Interviewer: The target is the transcription regulator PadR N-terminal domain-containing protein from Actinomycetes.

Target sequence: MTLQTMLVLEEMLSDPAKRRYGLELCEKTRQPSGTIYPILARLEREFGWIERRKESAAEHLAEGRRARYYYTLTEKGALRARAALDRAERSRGPAANLRPATS

Starting minibinder: MSREQRRLTPEEYERLFRRMVKLIRELAREDAREKGISFEEAVEIQFANALYFGGNEEFDDMLQELAFRVSADEYEETLERMKRELLA

Predicted structure:
Amino acid sequence: MTLQTMLVLEEMLSDPAKRRYGLELCEKTRQPSGTIYPILARLEREFGWIERRKESAAEHLAEGRRARYYYTLTEKGALRARAALDRAERSRGPAANLRPATS
Amino acid sequence: MSREQRRLTPEEYERLFRRMVKLIRELAREDAREKGISFEEAVEIQFANALYFGGNEEFDDMLQELAFRVSADEYEETLERMKRELLA
């Protein structure tokens, strides 16, 4: 799993029930839009960790804009993503920031 | 159940590709006029802005459709094709 994908998953897991938008994810992960959408497509199509849905007209009428696609973690996706991030965090040495043990 | 994200037909793909190229050229034409730079320079700027910074919502919608309705290899090939068509 790439660092780019892990950054997207970290952001989605910060609030797993929240509807996420593509440009929002670009901003929050500091990644180009050309990079973000293939990541989202793979997470949805190949893994089933996220779902893509389109806003209804009623959900965004006050904003005066066209309906946008949004993304949410599936139940399986949240569990699998958290496990993958926990494993990656231990591999990168997160223990270096822990306070020393005082037997 | 899983049919909501069908692959683009060849006709749909070409229509999408042409819309994406046309939009960049339209934005570049306006930019060149406003800033007094060459069309070619404006195309480079507008393409980078759309692709790297999400600078145009319509283009971003088309990138999403592309990414979800072609294979990963086809997506990369399309970006390269667009680069050749716009920047050659």

All structures and binding outcomes here are predictions from a modeled interface, not measurements.

The first candidate carries E65D, F68L and S71D. What happens?

Designer: It is predicted to weaken binding greatly. Binder F68 originally nestles among target L40, A41, E44, R52 and Y71, while the other two positions make no lasting contact. The candidate has no reliable pose, so losing the aromatic ring is only a plausible cause.

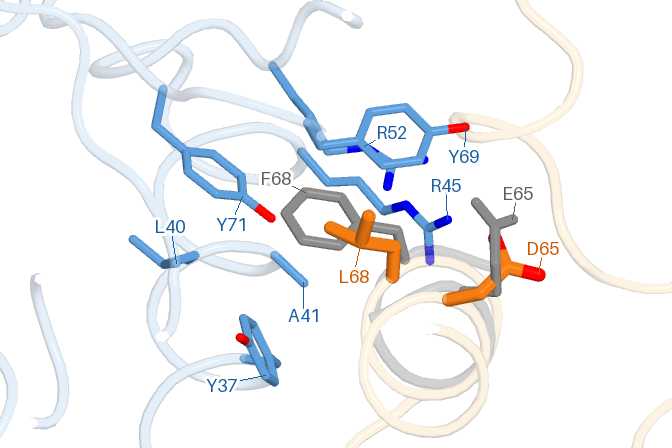
F68L and E65D are overlaid on the earlier pose, with old side chains gray, new ones orange, and target residues including L40, A41 and Y71 blue. These views use one predicted model apiece and draw its polar contacts as dashes; a bond that most other predictions lack is treated as absent in the text.

Interviewer: What about Q5E, E58R and A67L?

Designer: That candidate is far less likely to bind, by the model, and cannot be placed with confidence. Beforehand, binder Q5 hydrogen-bonds to target E44, and A67 rests against target Y37 and P38. Leucine may be too bulky there, though the charge changes could also matter.

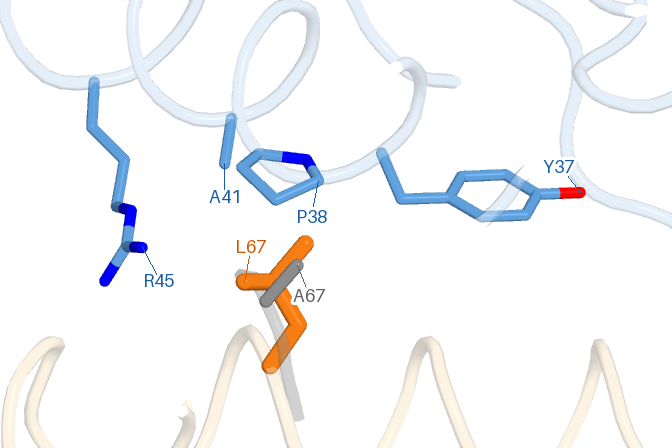
A67L is shown with target Y37, P38, A41 and R45.

Interviewer: And E30R, Y52R and G54P?

Designer: Together they are computed to be favorable, and they enter the working design. Binder loop position 52 trades contact with target P32 for a backbone hydrogen bond to S33. Proline 54 settles against target L23, which glycine only grazes, and may stiffen the loop. Binder position 30 stays off the interface.

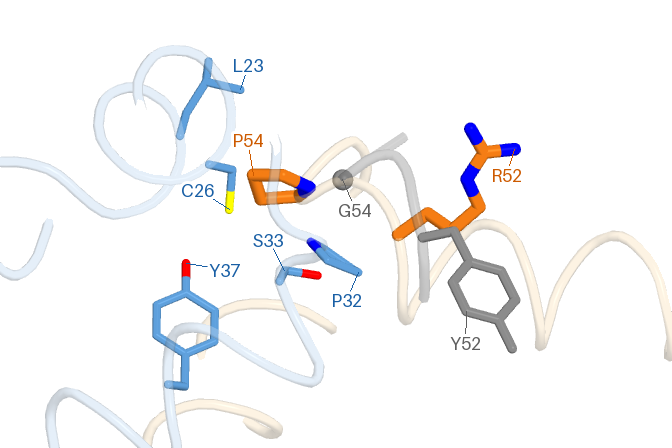
Y52R and G54P appear with target L23, P32 and S33.

Interviewer: How do M1F, Q64R and E65Y fare?

Designer: They are predicted to be very harmful, leaving no dependable pose. In the working design's third helix, Q64 hydrogen-bonds to target Y71, and E65 now forms a salt bridge with target R52. Removing an acid and adding a positive charge near that arginine probably suits it poorly.

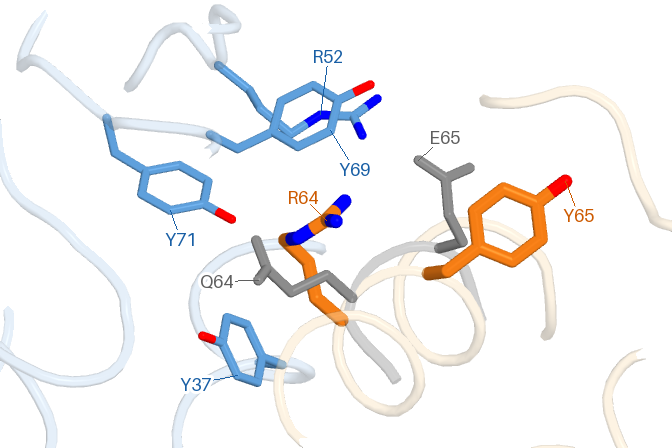
Q64R and E65Y are drawn with target Y37, R52, Y69 and Y71.

Interviewer: What comes of E4H, A50T and Q64P?

Designer: The candidate is far inferior by the score. Binder P64 still touches target Y37 but loses glutamine's contacts with Y69 and Y71, and proline may distort the helix. Binder T50 also gives up a backbone hydrogen bond to target S33, and H4 loses contact with target R45.

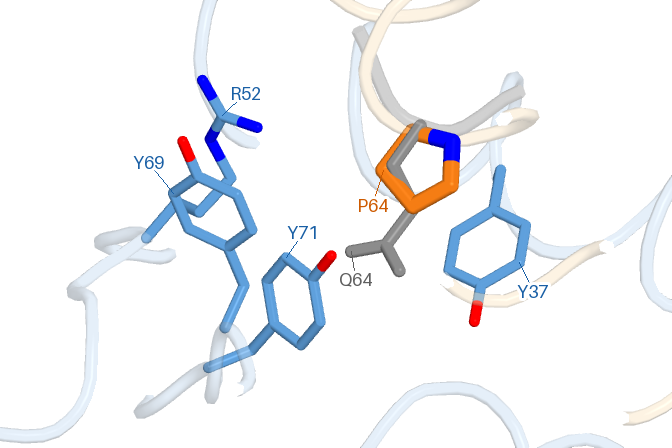
Q64P is shown with target Y37, Y69 and Y71.

Interviewer: Suppose the mutations are E65Q, V70I and Y75Q.

Designer: They are computed to be strongly unfavorable, with no trustworthy pose. Glutamine cannot reproduce binder E65's salt bridge to target R52. It may also be too short to replace binder Y75, which lies against target P38 and hydrogen-bonds to the G34 backbone.

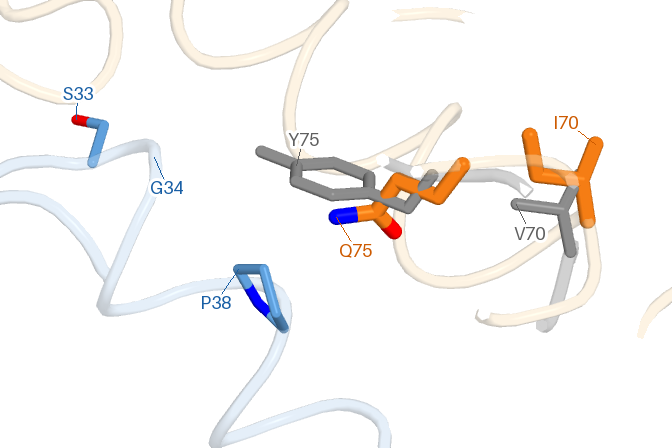
Y75Q and V70I appear with target S33, G34 and P38.

Interviewer: And D60L with Y75F?

Designer: The pair is predicted to weaken binding sharply. Both side chains still touch the target, but leucine loses the hydrogen bond to target Y37, and phenylalanine lacks the hydroxyl that reaches target G34. Binder E65's salt bridge disappears too. Nonpolar contact seems a poor substitute for these polar links.

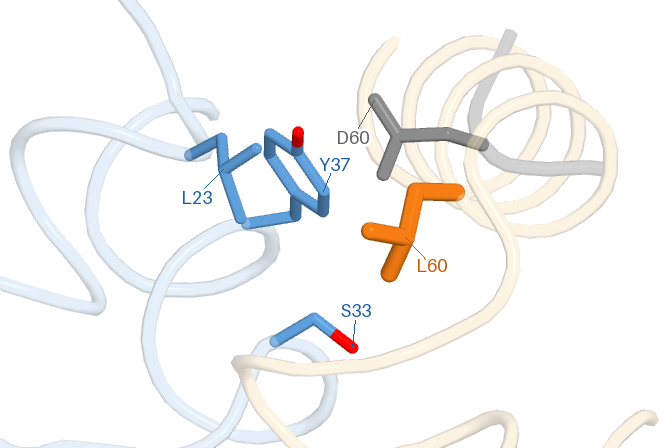
D60L is drawn with target L23, S33 and Y37.

Interviewer: What do R3K, E58I and E65R do?

Designer: They make the candidate much less likely to bind, by the model. Binder positions 3 and 58 only brush the target either way. R65 loses glutamate's links to target R52 and Y69, making charge reversal the likeliest cause, although two binder backbone bonds to target S33 also vanish.

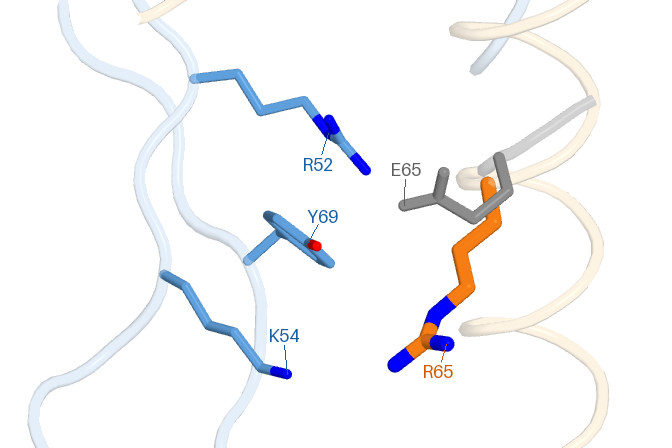
E65R is shown with target R52, K54 and Y69.

Interviewer: How about Q64E, F68Y and Y75F?

Designer: That set is far inferior by the score. Binder E64 keeps glutamine's contacts, and Y68 adds hydrogen bonds to target L40 and E44. However, binder F75 and L51 lose their bonds to target G34, and E65 loses its salt bridge. These losses may outweigh the gains.

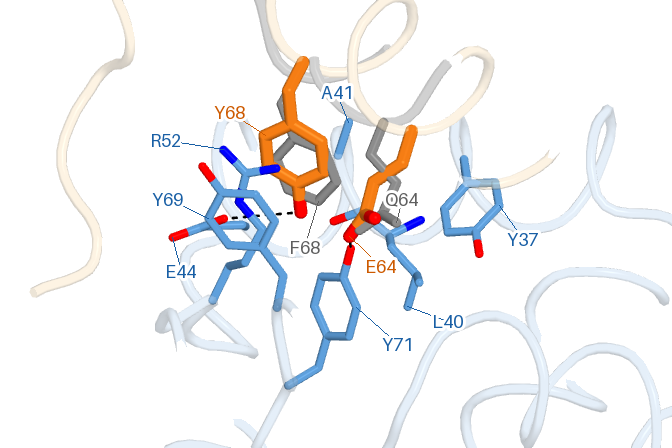
F68Y and Q64E appear with target Y37, L40, E44 and Y71.

Interviewer: What follows from A28V, A72E and E76K?

Designer: They are predicted to strengthen binding, and all three join the working design. In the binder's fourth helix, E72 forms a salt bridge with target R42 where alanine has no stable contact. That plausibly helps despite the nearby negative charge of target E46. Binder V28 and K76 stay off the interface, while A50 takes over L51's backbone bond to target G34.

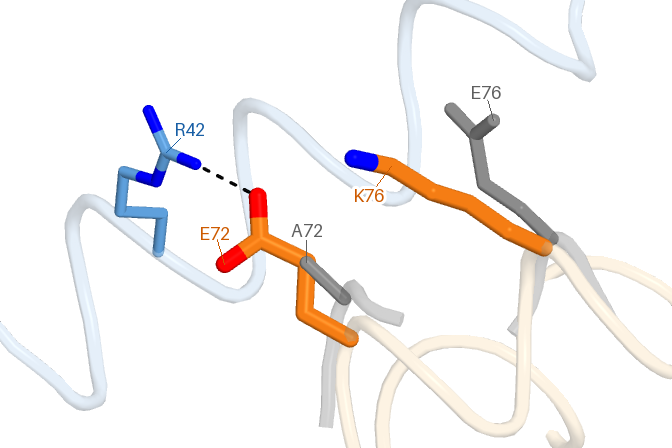
A72E and E76K are shown with target R42.

Interviewer: And L63Y with Y75H?

Designer: This pair is computed to be unfavorable. Binder Y63 keeps leucine's contacts with target S33 and Y37 and adds G34, but H75 loses the hydrogen bond to that glycine. Binder Q64 and A67 also lose some packing, perhaps because the larger ring at 63 shifts their helix.

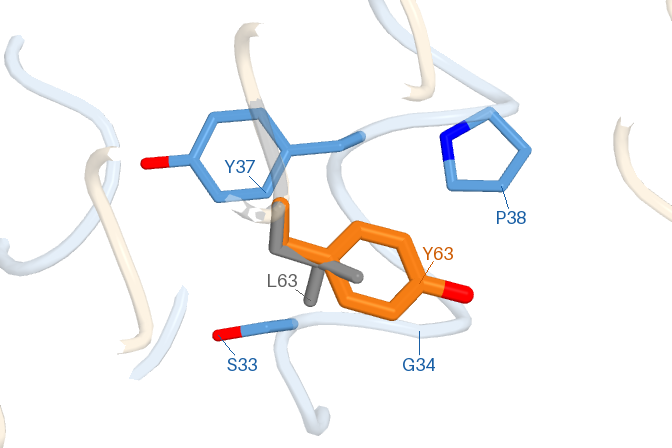
L63Y is drawn with target S33, G34, Y37 and P38.

Interviewer: What if those positions take L63T and Y75I?

Designer: The mutations are predicted to be very harmful. Binder T63 touches the same target residues as leucine. I75 still meets target P38 but cannot hydrogen-bond to G34 through its side chain, again suggesting a role for tyrosine's hydroxyl.

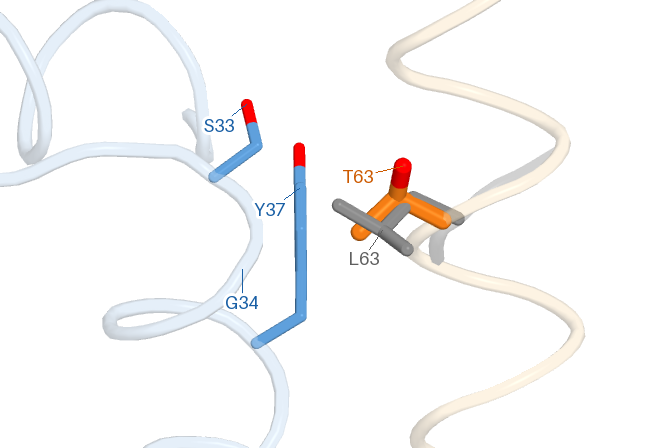
L63T appears with target S33, G34 and Y37.

Interviewer: How do R52W and F59S compare?

Designer: The candidate is superior by the score and becomes the working design. Arginine at binder position 52 touches only target P32 by this stage, whereas tryptophan spreads across target C26, R30, Q31 and P32. Its broad ring probably covers that patch better. Binder S59 makes no lasting contact, but E57 gains a salt bridge to target R68 and L51 regains its backbone bond, so the credit may be shared.

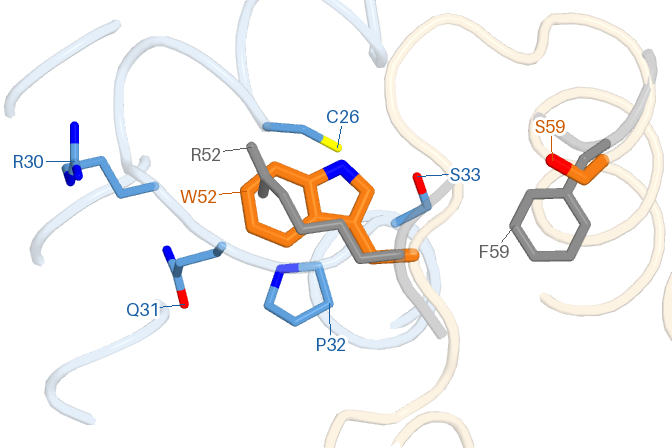
R52W and F59S are shown with target C26, R30, Q31 and P32.

Interviewer: What about E4K, Q64F and E72A?

Designer: That candidate is far less likely to bind, by the model, and has no reliable pose. Phenylalanine cannot supply binder Q64's hydrogen bonds to target R52 and Y71, and alanine cannot pair with target R42. Either loss could contribute.

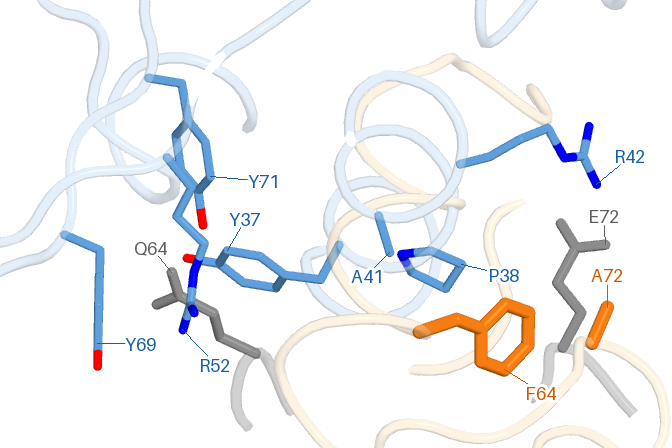
Q64F and E72A are overlaid on the earlier pose with target Y37, R42, R52 and Y71.

Interviewer: And E4D, D61N and F68A?

Designer: They are predicted to weaken binding greatly. Binder A68 retains the backbone bond to target R45 but loses all the ring's packing, probably leaving a hollow. Neutral N61 also gives up the salt bridge to target R66.

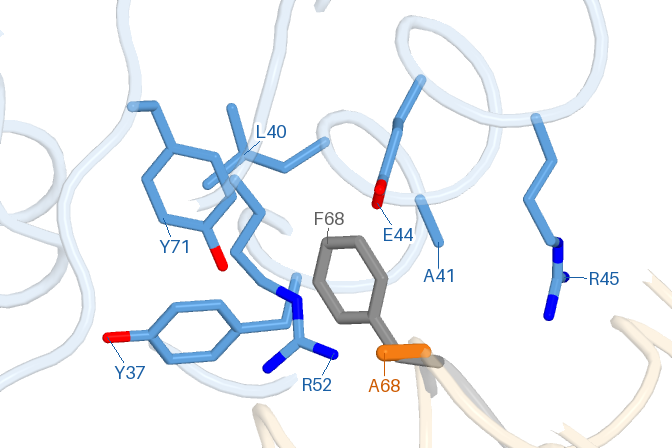
F68A is drawn with target L40, A41, E44, R45, R52 and Y71.

Interviewer: What is the result of D61N, A67M and E72I?

Designer: The combination is computed to be strongly unfavorable. Binder M67 and I72 both gain contact with target A41, but the salt bridges to target R66 and R42 are gone. Binder L51, W52 and Q64 lose contacts too, hinting that the added bulk disturbs the fit.

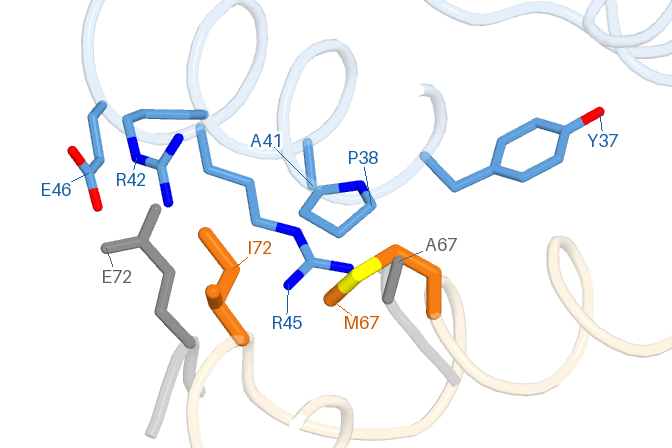
A67M and E72I appear with target Y37, P38, A41 and R42.

Interviewer: How does L51V with E57F do?

Designer: It is inferior by the score. Binder V51 preserves the backbone bond to target G34. F57 lies against target L23 and R68 but forfeits the salt bridge to R68, which may be the more valuable interaction.

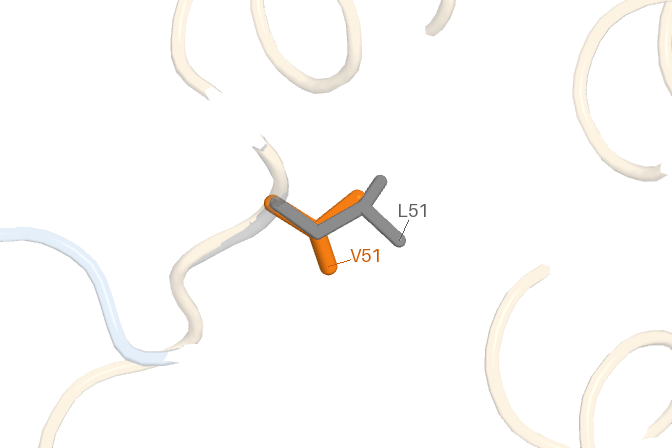
L51V is shown with no target residue near enough to draw.

Interviewer: And D60E, A67N and F68V?

Designer: They are predicted to be very harmful, and the complex cannot be modeled with confidence. Binder D60 hydrogen-bonds to target S33 and Y37, and a longer acid may miss that geometry. Asparagine may crowd the alanine site, while valine probably cannot fill the space of F68's ring.

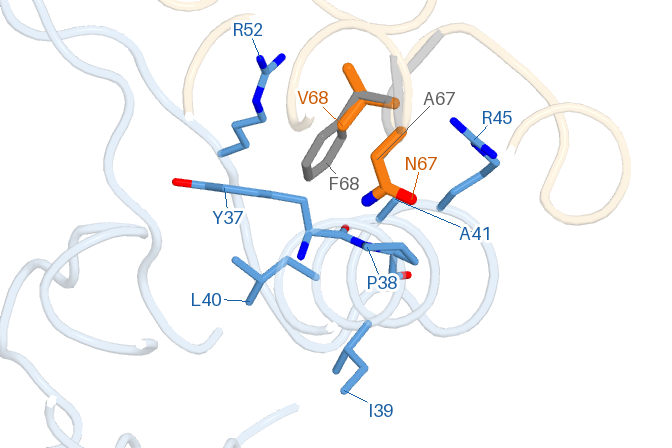
F68V and A67N are overlaid on the earlier pose with target Y37, P38, L40 and A41.

Interviewer: Which design comes out best overall?

Designer: The working design carrying A28V, E30R, Y52W (by way of arginine), G54P, F59S, A72E and E76K. It is far more likely to bind than the start, by the model.

Final sequence: MSREQRRLTPEEYERLFRRMVKLIRELVRRDAREKGISFEEAVEIQFANALWFPGNEESDDMLQELAFRVSEDEYKETLERMKRELLA

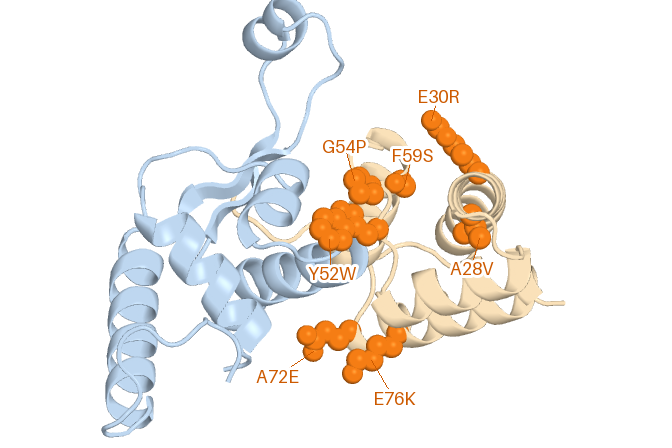
The whole final complex shows the target in pale blue and the binder in pale orange, with side chains changed from the start as orange spheres.

Interviewer: What does this target want from a binder?

Designer: The predictions favor a third helix that combines polar contacts with close packing. Binder D60 hydrogen-bonds to target S33 and Y37, Q64 to target R52 and Y71, small A67 fits against target Y37 and P38, and F68 fills the patch around target L40 and A41. Beside that helix, they favor a broad aromatic at binder 52, proline at 54, a loop backbone that reaches target G34, and tyrosine at 75 with its hydroxyl intact.

They also favor acids facing the target's arginines: binder E57, D61 and E72 pair with target R68, R66 and R42, respectively. Binder E65 looks worth keeping, although its salt bridge is absent from the final interface.

Because the mutations come in groups, each preference is an inference. The predictions argue against removing those acids, enlarging binder A67, shrinking F68, replacing Q64, or trading hydrogen bonds for nonpolar bulk.